Tuning a minibinder against a bacterial HEAT repeat protein

The target is a bacterial HEAT repeat domain-containing protein, possibly just one domain of it.

Target sequence: MIRYFCPSCWAEVSKTEKICPYCKESIEKWDEKSFVEKLISSLTHSERSIVYRACYILGERREKTAVELLIHLLNSTNDHFLKEEIVEALGKIGDERALPVLINELLNNPSFLVRGKAATALENFKGSKEVIEALKRAMGDCSRYVKESALKSLDKLRSR

The starting binder has 64 residues: MFELSEKLKEKFKEKLELPEKDIQFIIQLVLNGQGERTLESFKKIYGSEDSEEVISEIIKEIKK

A model of the two together, with the target as the first chain:
């Protein structure tokens, strides 16, 4: 249930480890505030795997303090896999500030993988007219994955 | 060589319903060395069996 991550490289580790088996850095204590601050600062790390892991963990923890930086990174990166991670994290966080960029990614990203993730992310937001219209437009997508993701999110929003 | 690509394109259309531009996008990802990341994304969407069949064949085709 509780998952532990190395605060230097964000690889998943066991609670009992004192030295990360992956990056070899010392793991001396688990401070909640220091942990979140390190996660957010890792979003600008030069090592892509660390950035991906940080995005994932921020999403799992629903860290609203990361939302503005995640939006900025989404708009500035050319890495479509990073966009997938950010879109997924923003969906899990569910902060309304992300809504405009998620709709843009759904309708305009050249990667059907990102468009599908954006459709799924929108199920975690209020079913406003804007969200419903964006998902309906996505049902005209050329990709079955995107259409099915949009339909699933529409069904979830309509049921509640 | 290109014949293998056409057969793979038919498999994409039949099993995964991917349009041509999405197939070309996937090919570019694999050409850029991102085949393993692409496979990971595909497994989440289409399951391991179909993903391995399709993405692994693209990787093999590009390596020759």
């Amino acid at each position: 249930m509780i998952r532990y991550f190395c605060p230097s490289c964000w690889a998943e580790v066991s609670k009992t480890e004192k030295i990360c088996p992956y990056c070899k850095e010392s793991i001396e204590k688990w401070d909640e505030k220091s942990f979140v601050e390190k996660l957010i600062s890792s979003l600008t790390h030069s090592e892509r795997s660390i950035v991906y892991r940080a995005c994932y963990i921020l999403g799992e923890r629903r860290e609203k303090t990361a939302v503005e930086l995640l939006i900025h990174l989404l708009n500035s990166t050319n890495d479509h896999f990073l966009k997938e991670e950010i879109v997924e994290a923003l969906g899990k966080i569910g902060d309304e500030r992300a809504l405009p960029v998620l709709i843009n990614e759904l309708l305009n990203n050249p990667s059907f993988l990102v468009r599908g993730k954006a459709a799924t992310a929108l199920e975690n937001f209020k079913g406003s007219k804007e969200v419903i219209e964006a998902l309906k437009r996505a049902m005209g997508d050329c990709s079955r994955y995107v259409k099915e993701s949009a339909l699933k999110s529409l069904d979830k929003l309509r049921s509640r | 060589m290109f014949e293998l690509s056409e057969k793979l394109k038919e498999k994409f259309k039949e099993k995964l319903e991917l349009p041509e531009k999405d197939i070309q996008f996937i090919i570019q990802l694999v050409l850029n060395g991102q085949g393993e990341r692409t496979l990971e994304s595909f497994k989440k969407i289409y399951g391991s069996e179909d993903s391995e069949e399709v993405i692994s064949e693209i990787i093999k085709e590009i390596k020759k």

The site spans helical target residues, including F81, E85, F112, L113, K117, R144 and Y145, and loop residues such as S111, C142 and S143. Every verdict on binding here comes from a predicted score for the interface, and the structures too are computed, not measured.

Q: What happens when K44A and Y46F go together into the binder's third helix?

A: The mutant scores below the starting design, which stays. Binder K44 originally sits near the like-charged target K117, and Y46 only grazes target F112 and Y145. Removing a repulsion and a hydroxyl sounds harmless, but no reliable pose emerges, and neither mutation can be singled out.

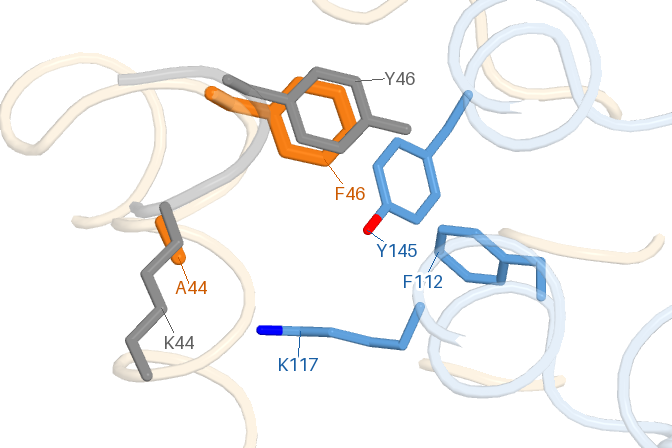
K44A and Y46F near target F112, K117 and Y145, with old side chains gray, new ones orange and target residues blue, as in all close-ups. Dashes in these pictures mark polar contacts in a single prediction; only those that persist from model to model count as bonds in the text.

Q: What does F42N do in the same helix?

A: It also scores below the start. Binder F42 rests against target F112, whereas with asparagine the binder's placement is uncertain. A small polar amide is probably a poor substitute for a ring in this hydrophobic patch.

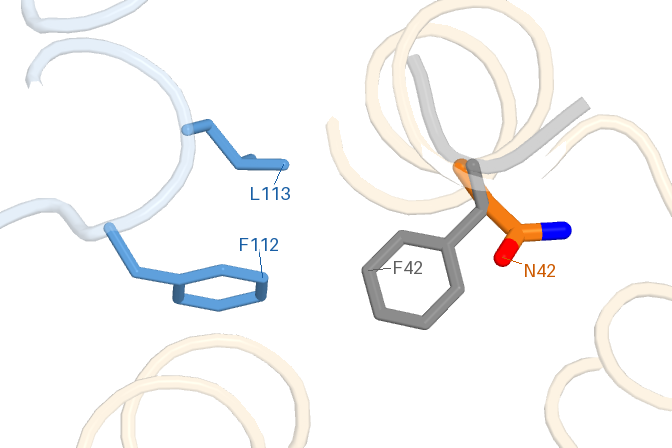
F42N, laid onto the earlier pose, with target F112 and L113.

Q: How does L18N fare, in the loop after the binder's first helix?

A: This mutant lands below the start. Leucine lies against target F112, and asparagine yields no dependable pose, perhaps giving up a nonpolar contact without adequate return.

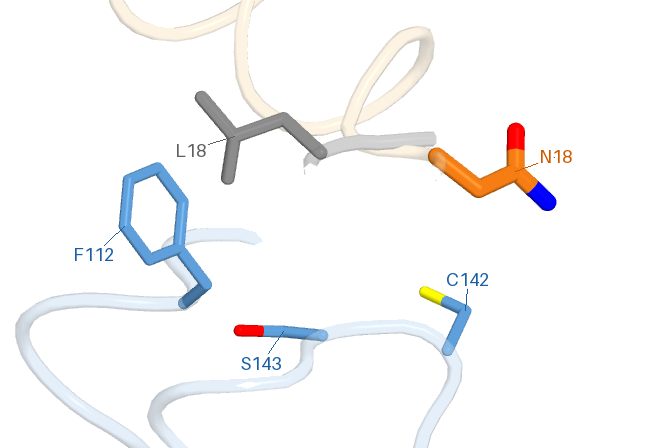
L18N with target F112, C142 and S143.

Q: And L18Q?

A: Again the score is below the start. Glutamine reaches one carbon farther, yet the model still cannot settle the complex. A neutral amide of either length seems unable to replace leucine.

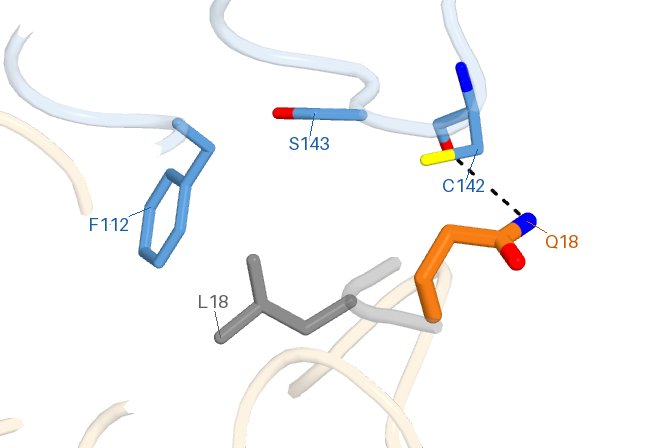
L18Q with target F112, C142 and S143.

Q: What about L18E?

A: It scores above the start and becomes the best design so far. Glutamate keeps the contact with target F112, lies against S143 and R144, and hydrogen bonds to S143 and the backbone of R144 and Y145. Binder S41 loses touch with target L113. Since similarly sized glutamine falls short, charge probably matters: a carboxylate is an excellent acceptor for backbone NH groups.

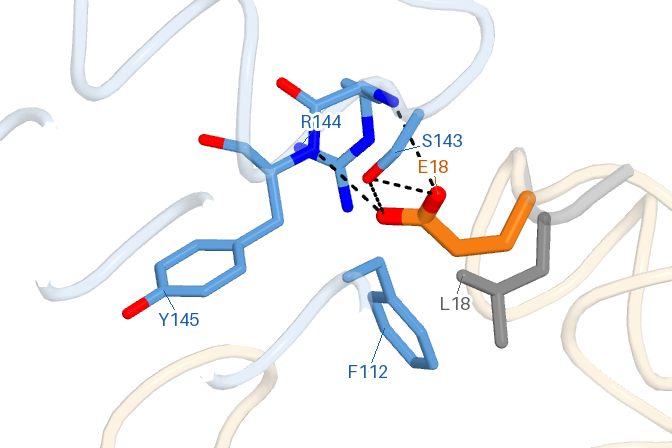
L18E with target F112, S143, R144 and Y145.

Q: With E18 in place, what does E17G do next door?

A: The mutant comes in above the best design so far, and G17 is kept. Binder E17 forms a salt bridge with target R144, which glycine hardly reaches. However, binder F42 now meets target Y145, and Y46 meets both R144 and Y145. A more flexible loop may let the third helix settle closer, outweighing the lost bridge.

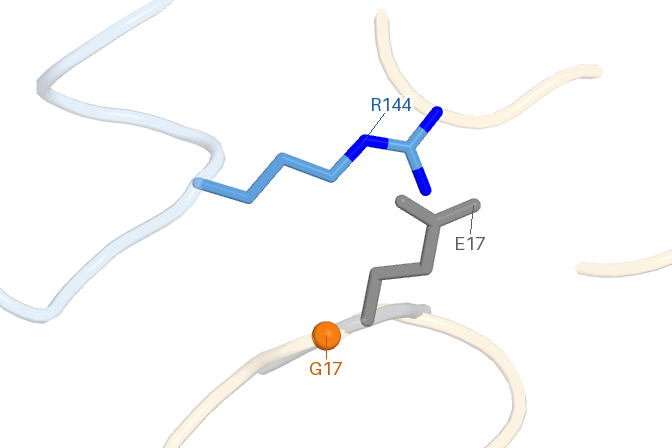
E17G with target R144.

Q: How do K21E and F25E fare together in the second helix?

A: They score above the best design so far, and both carry forward. Binder position 21 goes from no stable contact to brushing target C142. At 25, phenylalanine covers target H80, P110, S111 and F112; glutamate instead lies along S111, F112 and L113, hydrogen bonding to S111 and the F112 backbone.

Binder D22 and S41 also gain hydrogen bonds, to target S143 and K117 respectively, while E18 leaves target F112 and R37 loses a salt bridge to target E88 and a repulsion from K117. The new polar anchoring is a plausible explanation, but neither mutation is tested alone.

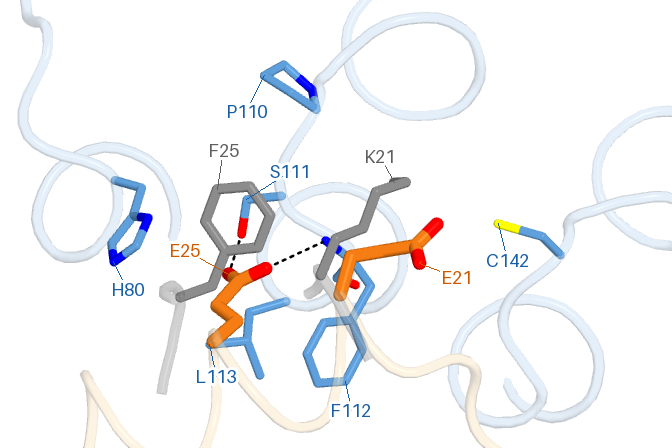
K21E and F25E with target H80, P110, S111, F112, L113 and C142.

Q: What follows from pairing D22S with Q34E?

A: The score falls far below the best design so far. Binder S22 still touches target F112 but lacks aspartate's hydrogen bond to S143. In the third helix, E34 keeps glutamine's contact with target F81 and adds a salt bridge to R48. That gain comes with losses, including binder S41's bond to target K117 and F42's contact with Y145, so the binder may be shifting.

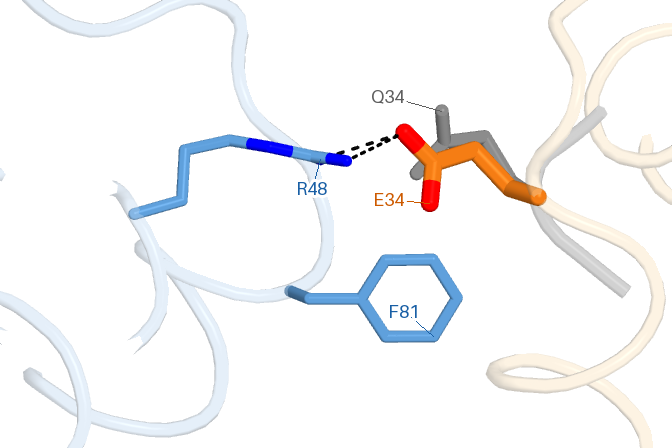
Q34E with target R48 and F81, the old binder laid onto the new pose.

Q: What does Q34D do alone?

A: It scores below the best design so far. Aspartate still touches target F81, but binder E25 loses target L113, and I45 loses its backbone hydrogen bond to R144. Binder K44 gains one to target K152. Neutral glutamine may suit the F81 ring better than an acid does.

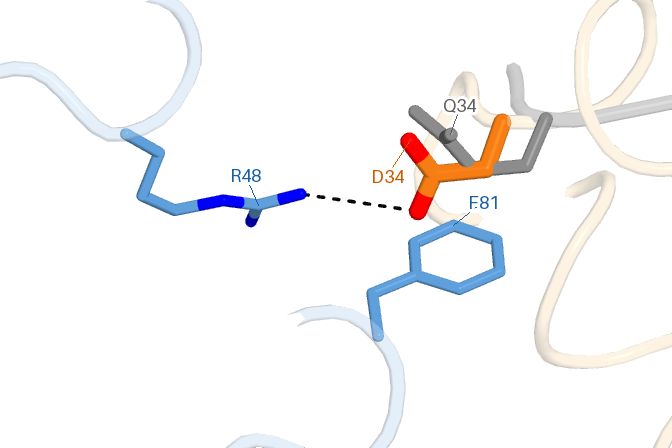
Q34D with target R48 and F81.

Q: And D22S alone?

A: This one sits below the best design so far, though by less than when paired with Q34E. Serine keeps target F112 and loses the hydrogen bond to S143, with no other contact changing. That bond probably contributes, and Q34E appears to add a cost of its own.

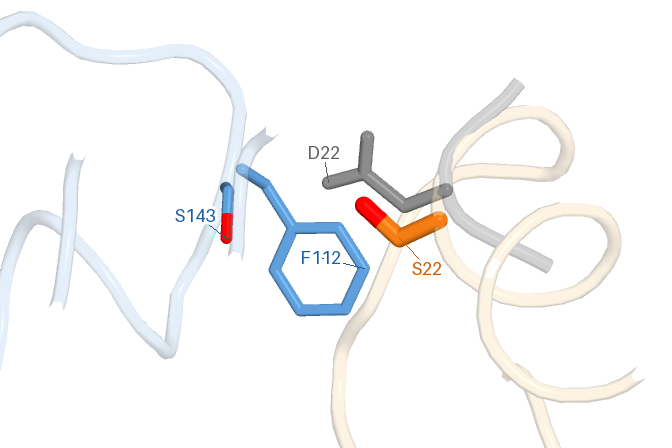
D22S with target F112 and S143.

Q: What is the effect of Y46P in the third helix?

A: The mutant scores far below the best design so far. Tyrosine rests on target Y145; proline touches K152 instead. Despite some new contacts, binder D22 loses its bond to target S143 and E18 stops packing against R144. Proline removes the ring and may also distort the helix.

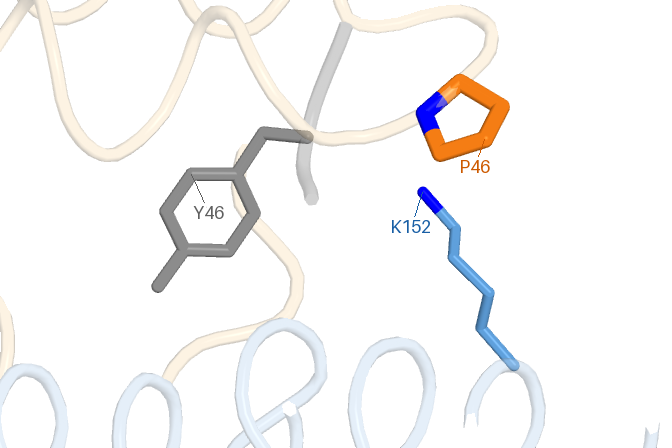
Y46P with target K152, the old binder laid onto the new pose.

Q: How does L16S play out at the end of the first helix?

A: Its score is far below the best design so far. Both residues hydrogen bond to target R144 through their backbone, so the direct contact explains little. Binder D22 loses its bond to target S143, and I45 its hold on R144 and K152. Leucine may support the binder's own fold.

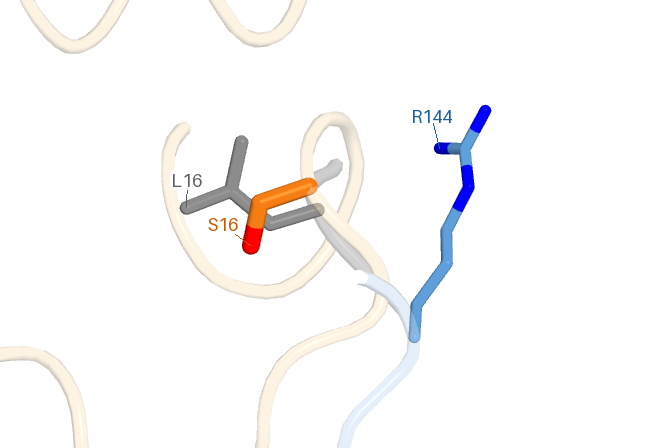
L16S with target R144.

Q: What about P19Y, back in the loop?

A: It ends up far below the best design so far. Proline nestles against target C142, while tyrosine finds no lasting partner. The hydrogen bonds from binder L16 to target R144 and binder D22 to target S143 also disappear, suggesting that proline's rigidity shapes this loop.

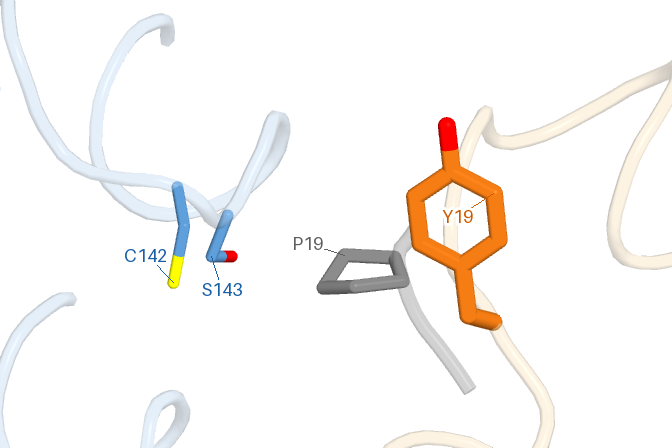
P19Y with target C142 and S143.

Q: How does Y46E compare?

A: Like Y46P, it scores far below the best design so far. Glutamate gives up target Y145 and only skims K152, and the same contacts of binder E18 and D22 vanish. Glutamate suits helices, so the missing ring is the likelier shared cause.

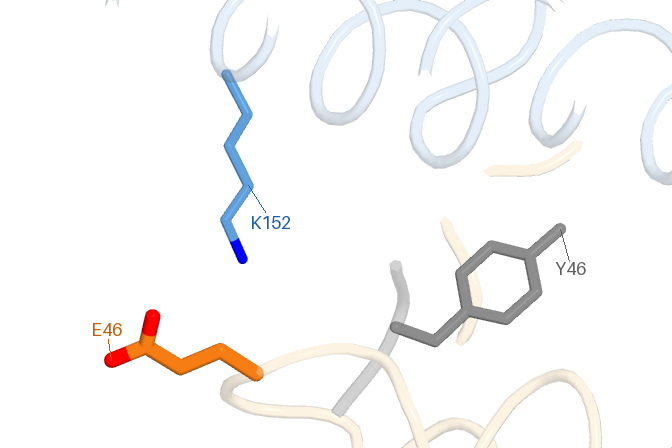
Y46E with target K152.

Q: What happens with L29Y in the second helix and S41R in the third?

A: Together they score far below the best design so far. Binder Y29 keeps leucine's contacts with target F81 and L113 and adds a hydrogen bond to E84. R41 forms a salt bridge with E84 and touches Y145, but replaces serine's hydrogen bond to K117 with a nearby like charge. Binder F42 and Y46 both lose target Y145. Crowding or repulsion could be responsible.

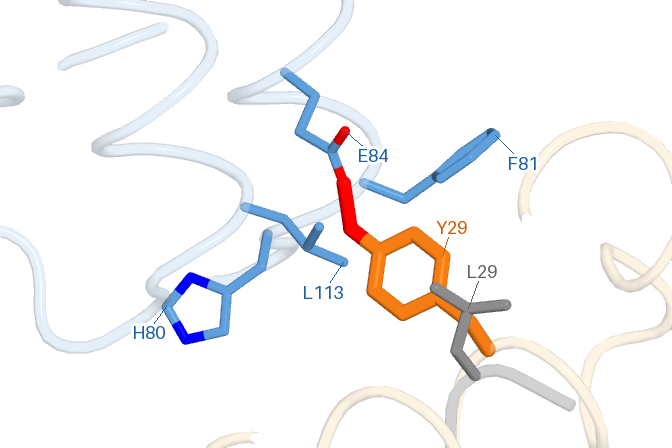
L29Y with target H80, F81, E84 and L113.

Q: And R37I with S41R?

A: This pair also drops far below the best design so far. Binder R37's salt bridge to target E85 goes, and isoleucine makes no stable contact. R41 again pairs with target E84 while sitting near K117. S41R is suspect in both mutants, but is never tested alone.

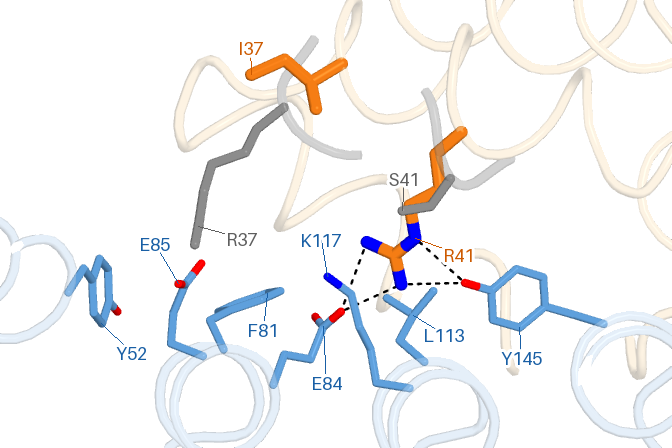
R37I and S41R with target residues including E84, E85 and K117.

The best design overall carries E17G, L18E, K21E and F25E. It scores far above the start, with a confidently predicted interface.

Final sequence: MFELSEKLKEKFKEKLGEPEEDIQEIIQLVLNGQGERTLESFKKIYGSEDSEEVISEIIKEIKK

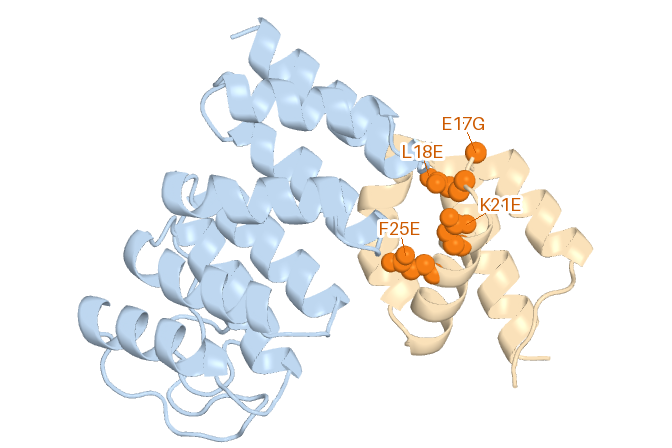
The final complex, target pale blue and binder pale orange, with side chains that differ from the start as orange spheres.

What does this target want? The predictions favor acidic hydrogen bond acceptors around a hydrophobic center. Binder E18 engages target S143 and the R144 and Y145 backbone, D22 also bonds to S143, and E25, introduced alongside E21, engages S111 and the F112 backbone. Nonpolar binder I26, L29, F42, I45 and Y46 cover target F81, F112, L113 and Y145.

Around these, the models favor leucine at binder 16, glycine at 17, proline at 19 and glutamine at 34, and they retain R37 facing target E85 and a small S41 facing K117. They disfavor neutral amides at 18, serine at 22, acids at 34 and loss of the rings at 42 or 46, and more tentatively arginine at 41. A new salt bridge alone is no reason to expect tighter binding if the surrounding contacts slip.